# Varying a minibinder against an ABM domain-containing protein

The target is an ABM domain-containing protein.

Target sequence: MVFAKTPKKDYYACIFSSIRTSEYNEEYNKMADEMDELAKSQDGYLGIESTRNDHSRFGITVSYWESLNSIKNWKDNSNHKIAQKFGITNWYEHYEIRICQVKYSYSKETQK

Starting minibinder, the first template: SRKLRRILREFVREARNAKNPDDAVNILLKYFDKFMAERKRLKRNGASGKERQEFREYFAEFIRAAIKALREHGVKLSPWLLHFLLFVARNIQ

A model of the two together, with the target as the first chain:
């Protein structure tokens, strides 16, 4: 797990919270890694942070973007759309997606 | 079954007539939903092993036809997505 390096303000977060099913986890992880790599090449991508609890299968992925349009273009990416449809249908018991504007941020290093 | 065969034939016809790459993707997603609805019905009704195997065969044909249609309409599939689609086709229950 590595922290994304984002601006201090004026960017957006796409928050994906989910509970995965218990089946095909290795194949899902590979597809998720592939989609994470694809996201890095998208215009406006700023970073990604994610974690998942293996026992409860609850996980959170936050991707960071320069604009709402960047998020829309990523959502409309053909490979991402197809991967999400298959994943949502087969690999999630439940999920929530929230789009937020980051108006201010700080870190341990900048809290001074 | 007659319903699965009809869904597949309708997909092939619509996909052939897709207007652009985005249309082809949306047609795929629409028919994927139709196959999943039939899968859900089969699970709910306690489908036989033969009925489940028939579903898998038609679904595999759907995935192969979908890959072909996407390519014909200029949709570039990453190698991992292609592998994943074929994996799902072989392993769907």
């Amino acid at each position: 797990m590595v922290f994304a390096k984002t601006p201090k303000k004026d960017y957006y977060a796409c928050i994906f919270s989910s509970i995965r099913t218990s089946e095909y986890n290795e194949e899902y992880n590979k597809m998720a890694d592939e989609m994470d790599e694809l996201a890095k090449s998208q215009d406006g991508y700023l970073g990604i942070e994610s974690t998942r609890n293996d026992h409860s299968r609850f996980g959170i992925t936050v991707s960071y973007w320069e604009s709402l349009n960047s998020i829309k273009n990523w959502k409309d990416n053909s490979n991402h759309k197809i991967a999400q449809k298959f994943g949502i249908t087969n690999w999630y018991e439940h999920y929530e997606i929230r789009i937020c504007q980051v108006k201010y941020s700080y870190s341990k290093e900048t809290q001074k | 079954s007659r319903k699965l065969r009809r869904i597949l034939r309708e997909f092939v016809r619509e996909a052939r007539n897709a207007k652009n790459p985005d249309d082809a993707v949306n047609i795929l997603l629409k028919y994927f939903d139709k196959f999943m609805a039939e899968r859900k019905r089969l699970k709910r009704n306690g489908a036989s092993g033969k009925e489940r195997q028939e579903f898998r065969e038609y679904f595999a044909e759907f995935i192969r036809a979908a890959i072909k249609a996407l390519r014909e309409h200029g949709v570039k599939l990453s190698p991992w997505l292609l592998h994943f689609l074929l994996f799902v086709a072989r392993n769907i229950q």

All structures described here, and every gain, loss or tie in affinity, are computational estimates rather than measurements.

## 1. V25M

V25, in the binder's second helix, rested against target I82. With methionine there, predicted affinity was lower. The longer side chain also reached target S78 and K81, but the neighboring binder N26 lost its hydrogen bond to K81, which suggests crowding. Binder F87 and N91 also left target Y24.

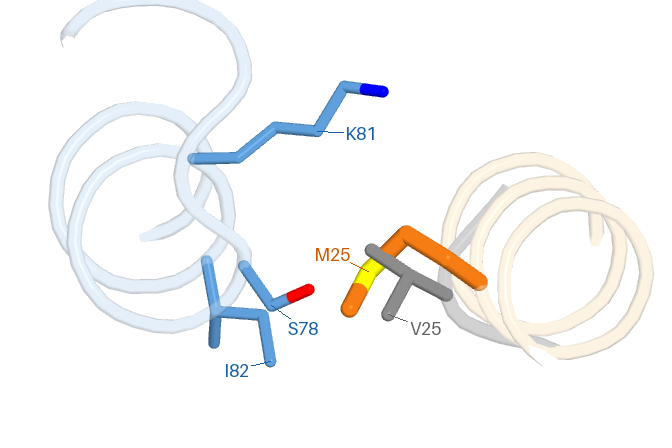
V25M beside target S78, K81 and I82, with the old side chain gray, the new one orange and the target's residues blue. In every panel, a dashed line is a polar contact in that particular model; the discussion ignores those that don't recur across predictions.

## 2. L81E

Binder L81, in the fourth helix, lay against target N79, I82 and A83. Computed binding went down sharply with glutamate, and no reliable bound arrangement emerged. Burying a charge in this largely nonpolar spot was probably too costly.

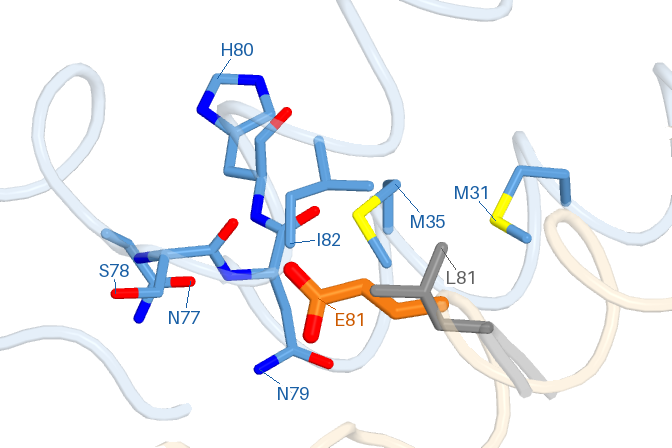
L81E, overlaid on the template's pose, among target residues including M31, M35, N79 and I82.

## 3. L81Q

The same leucine, beside target N79, I82 and A83, became glutamine. This variant was predicted to bind more weakly. Q81 hydrogen-bonded to target N79, including its backbone, but gave up I82 and A83, while binder S78 lost its own backbone bond to N79. The new polar bonds apparently could not replace the hydrophobic contact.

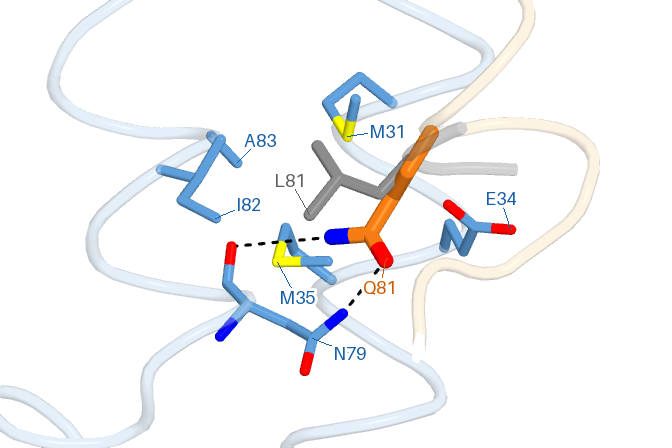
L81Q with target M31, E34, M35, N79, I82 and A83.

## 4. V25I/W80Y

Binder V25 touched target I82, and W80, in the fourth helix, lay along target K30 and E34. Predicted affinity was essentially unchanged. I25 met target S78 instead of I82, Y80 retained only E34, and binder F84 lost touch with target F86. Both changes may have been harmless, or their effects may have cancelled. Neither was kept.

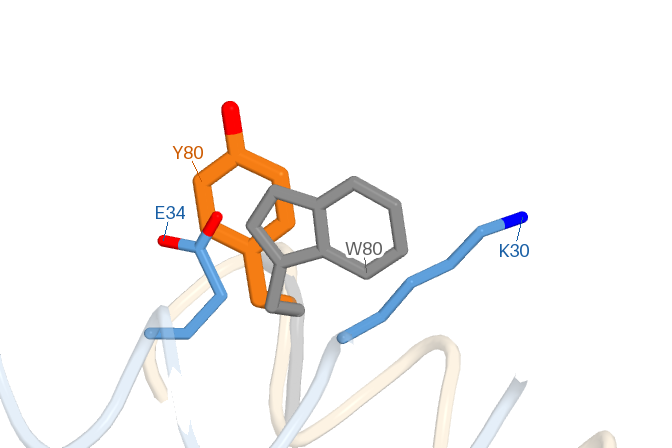
W80Y next to target K30 and E34.

## 5. L81Q/L85F

Binder L81 contacted target N79, I82 and A83, while L85, a helical turn away, leaned on target F86. The pair was much less likely to bind, by the model, and its placement on the target was uncertain. L81Q alone had done less harm, so the rigid ring at 85 probably added to the damage, at least alongside glutamine.

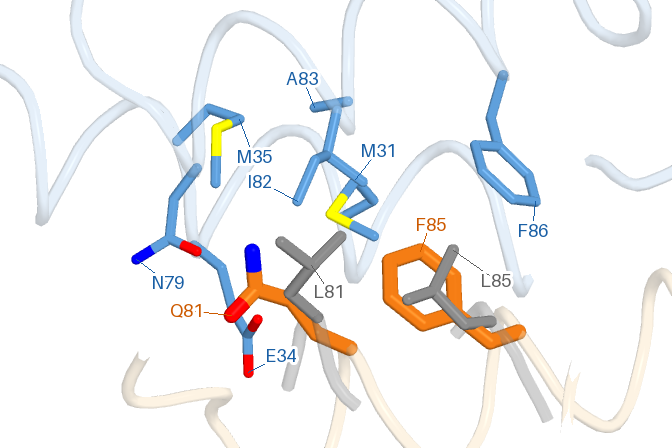
L81Q/L85F among target residues including N79, I82, A83 and F86.

## 6. F59L

F59, in the binder's third helix, only grazed target F86. Leucine left computed binding about level. L59 had no lasting contact with the target, while binder L29 picked up target I82. The ring seemed to contribute little to the interface, and the template stayed as it was.

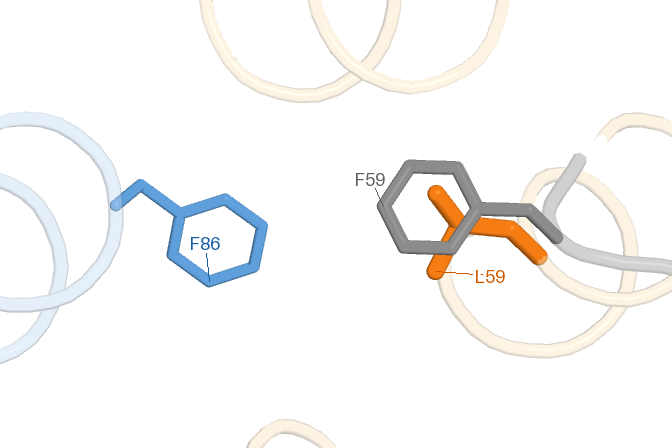
F59L near target F86.

## 7. S78K

Binder S78, in the loop before the fourth helix, hydrogen-bonded to target E34 and made a backbone hydrogen bond with target N79. With lysine, the design was predicted to bind more tightly, and it became the template.

K78 gave up the bond to E34 but kept the backbone bond and settled against N79, while binder W80 gained target M31. Lysine's long chain probably covered more surface. Its charge may also suit the acidic E34, although no salt bridge appeared.

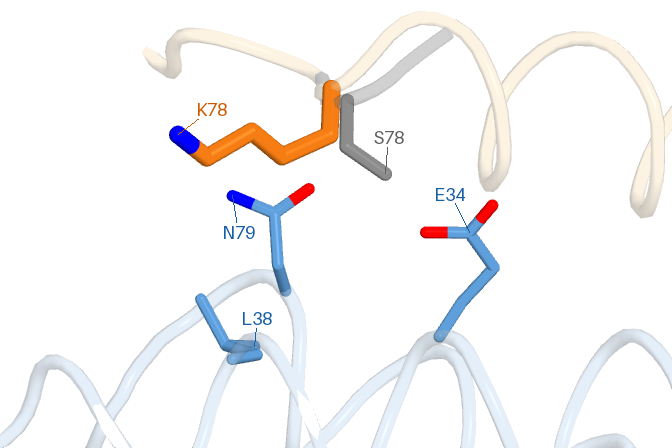
S78K with target E34, L38 and N79.

## 8. V25W

Tryptophan replaced binder V25, the neighbor of target I82. The change was expected to reduce affinity. W25 touched target K81 as well as I82, and binder W80 gained a hydrogen bond to target E34, but binder N26 again lost its bond to K81. As with methionine, a large side chain here seemed to disrupt the polar contact next door.

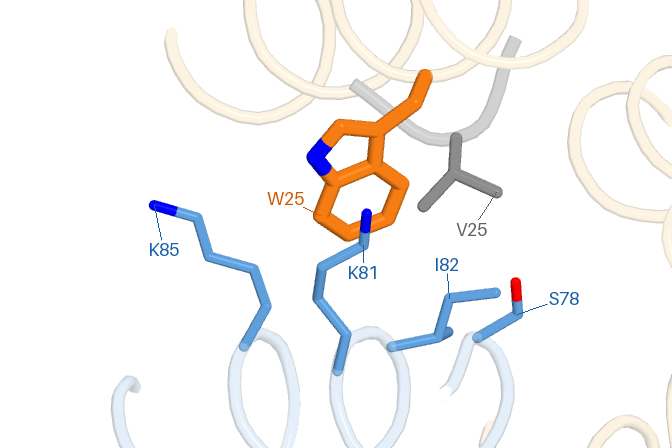
V25W beside target S78, K81, I82 and K85.

## 9. L81F

Binder L81, nestled against target N79, I82 and A83, was changed to phenylalanine. Predicted affinity was far lower. The ring held I82 and A83 and traded N79 for M31, but its neighbors suffered: binder K78, W80 and L85 lost close contact with target N79, A83 and I82, respectively. Taken with the glutamate and glutamine results, this suggested that the site needs leucine's shape as well as its hydrophobicity.

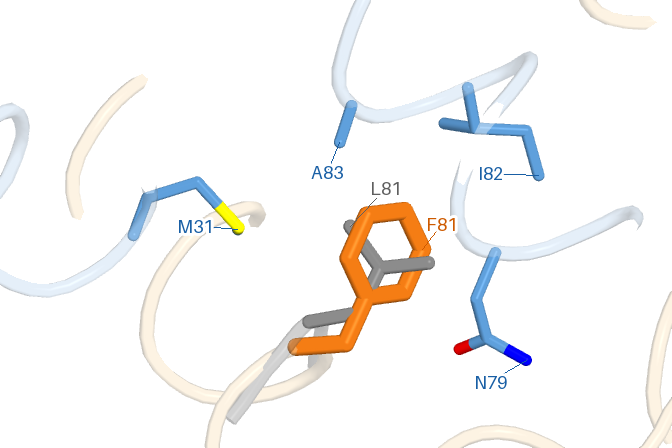
L81F with target M31, N79, I82 and A83.

## 10. W80Y

In the template carrying K78, binder W80 touched target M31, E34, M35 and A83. Computed binding went up with tyrosine, and the change was kept.

Y80 lay along target K30, M31 and E34, and binder L81 now reached M31 too. The smaller ring may have let the leucine seat more fully, and its polar tip suits a charged rim. The earlier tie had included V25I and lacked K78, so either difference could have hidden the benefit.

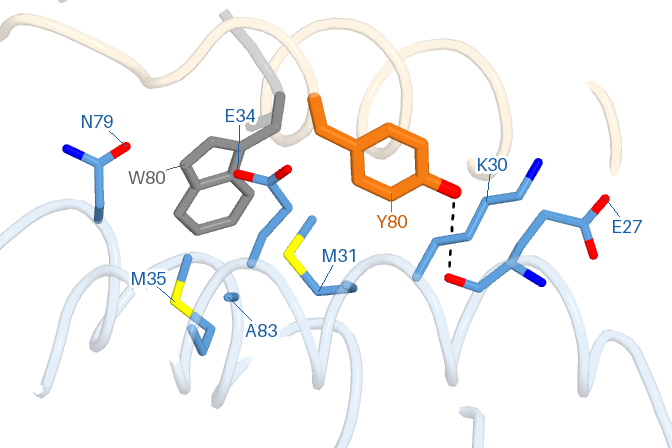
W80Y among target residues including K30, M31, E34, M35 and A83.

## 11. I63V/L85M

Binder I63, in the third helix, touched target F86, and binder L85 now contacted both I82 and F86. Together, the changes were expected to enhance affinity greatly, and this variant became the template.

V63 and M85 kept the same partners. Elsewhere, binder K78 came against target E34 and M35, and Y80 gained a backbone hydrogen bond with E34 while leaving M31. A smaller valine and a flexible methionine may have eased the fit around F86, but neither was tried alone, so the credit belongs to the pair.

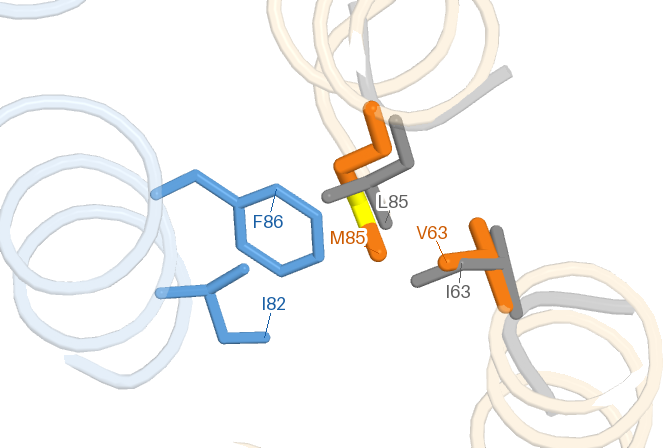
I63V/L85M with target I82 and F86.

## 12. M85W/F87K

Binder M85 sat against target I82 and F86, and binder F87, further along the fourth helix, against target Y24 and E27. The variant was predicted to bind far more weakly.

W85 kept both partners, while K87 formed a salt bridge with E27 but left Y24. Binder V25, V63 and K78 lost target I82, F86 and E34, respectively. Crowding by tryptophan, loss of the aromatic contact with Y24, or both could have outweighed the salt bridge.

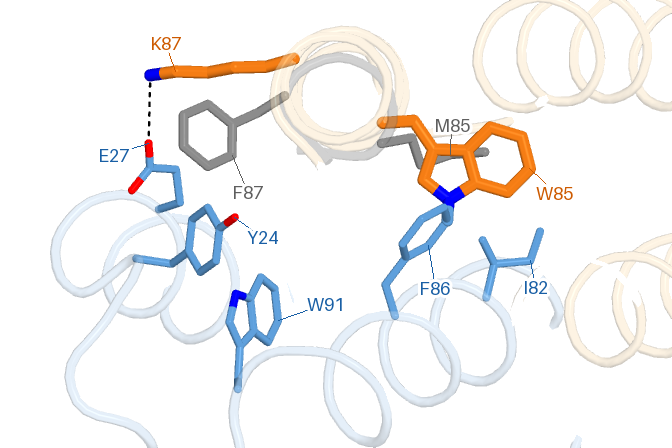
M85W/F87K with target Y24, E27, I82, F86 and W91.

## 13. L29R

L29, in the binder's second helix, lay against target K81 and K85. Arginine sent computed binding steeply down. R29 found no stable partner, the binder shifted on the target, and binder K78 and Y80 lost the contacts they had gained with I63V/L85M. Leucine can nestle against the nonpolar stems of lysines, whereas arginine was probably repelled by their positive tips.

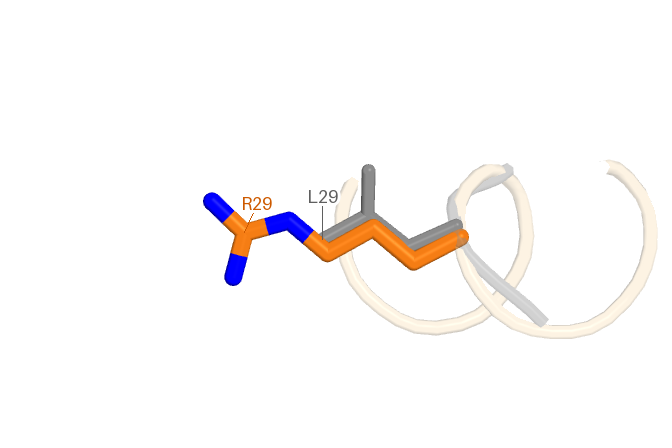
L29R, with the template overlaid on the variant's pose and no target residue near enough to show.

## 14. R39K/K78Y

R39, in the binder's second helix, hydrogen-bonded to target N90. Binder K78 touched target E34 and M35 and had a backbone bond with N79. By the model, the variant was less likely to bind.

The shorter K39 no longer held the target. Y78 kept the backbone bond and lay against E34, L38 and N79, but not M35. The lost bond to N90 or the loss of positive charge near E34 could each be responsible.

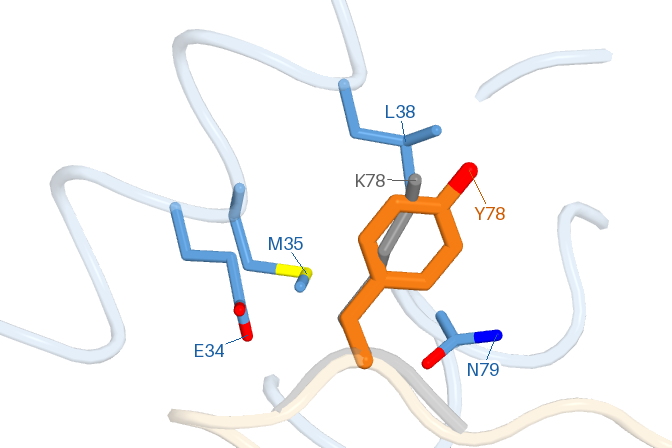
K78Y beside target E34, M35, L38 and N79.

## 15. F84M/M85Y

Binder F84 was surrounded by target E27, Y28, M31, F86, G87 and W91, and binder M85 adjoined I82 and F86. Predicted affinity was much lower after both were changed.

M84 retained only E27, M31 and W91. Y85 added M31 and a hydrogen bond to the backbone of target A83, but binder K78 and Y80 lost contacts around target E34. Methionine may have underfilled an aromatic pocket while tyrosine crowded the adjacent site, though their effects could not be separated.

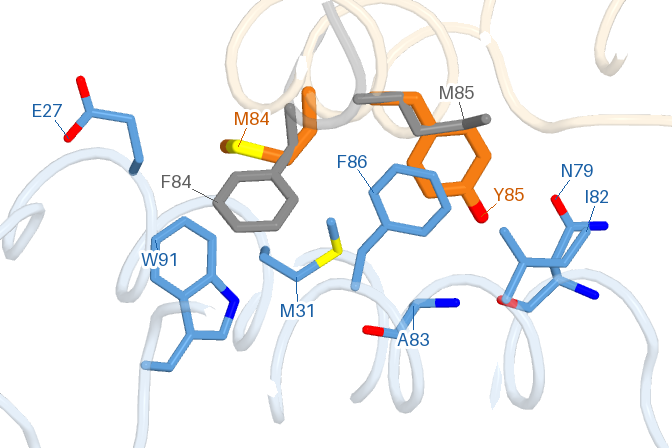
F84M/M85Y among target residues including E27, M31, A83, F86 and W91.

## 16. K76P

Binder K76, in the loop before the fourth helix, made a backbone hydrogen bond with target N79. Proline was expected to reduce affinity substantially. That bond survived, but binder Y80 and L81 lost their backbone bonds with target E34, and K78 left target M35. Proline restricts backbone geometry, so it may have reshaped the loop and displaced the start of the helix.

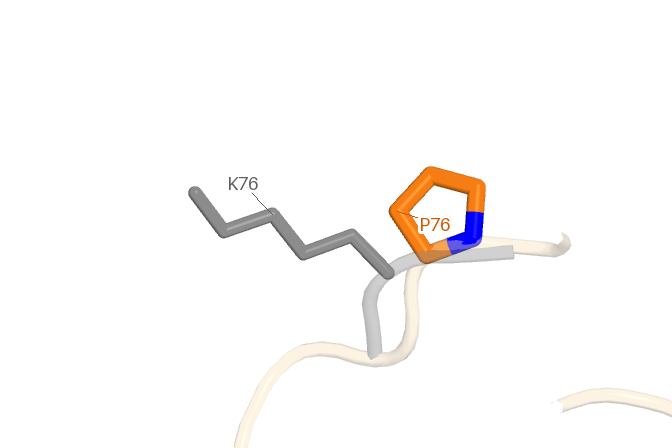
K76P, with no target residue close enough to appear.

## The resulting design

The best design came from variant 11 and carried I63V, S78K, W80Y and L85M. Its predicted affinity was far higher than that of the starting minibinder, and its interface was modelled with confidence.

Final sequence: SRKLRRILREFVREARNAKNPDDAVNILLKYFDKFMAERKRLKRNGASGKERQEFREYFAEFVRAAIKALREHGVKLKPYLLHFMLFVARNIQ

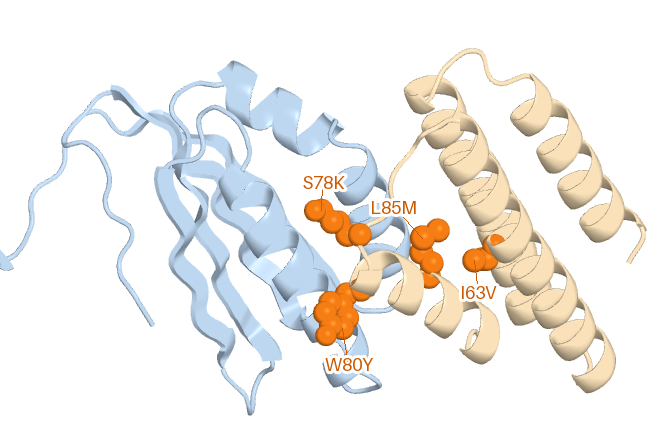
The whole final complex, with the target pale blue, the binder pale orange and the changed side chains as orange spheres.

## What this target wants from a binder

The predictions favored a closely fitted hydrophobic core against target M31, I82, A83, F86 and W91. Binder position 81 did best with leucine, ahead of charged, polar and aromatic alternatives. The best design had phenylalanine at 84, in the pocket lined by target Y28, F86 and W91, and the V63/M85 pair against F86. Binder F32 and V88, never varied, also covered F86. Every variant with an aromatic residue at 85 fared much worse, although each carried a second change.

Around target E34 and N79, the predictions favored lysine at binder 78, tyrosine at 80 and no proline at 76, preserving the backbone hydrogen bonds. Facing target K81 and K85, they favored a small nonpolar residue at binder 25 and leucine rather than a positive charge at 29. This left binder N26 bonded to K81 and D33 in a salt bridge with K85. Binder R39 and F87, reaching target N90 and Y24, seemed worth retaining, though both were changed only in pairs.

Overall, the predictions favored modest adjustments of fit over added bulk, and a new hydrogen bond or salt bridge did not rescue variants that disturbed the nonpolar contacts.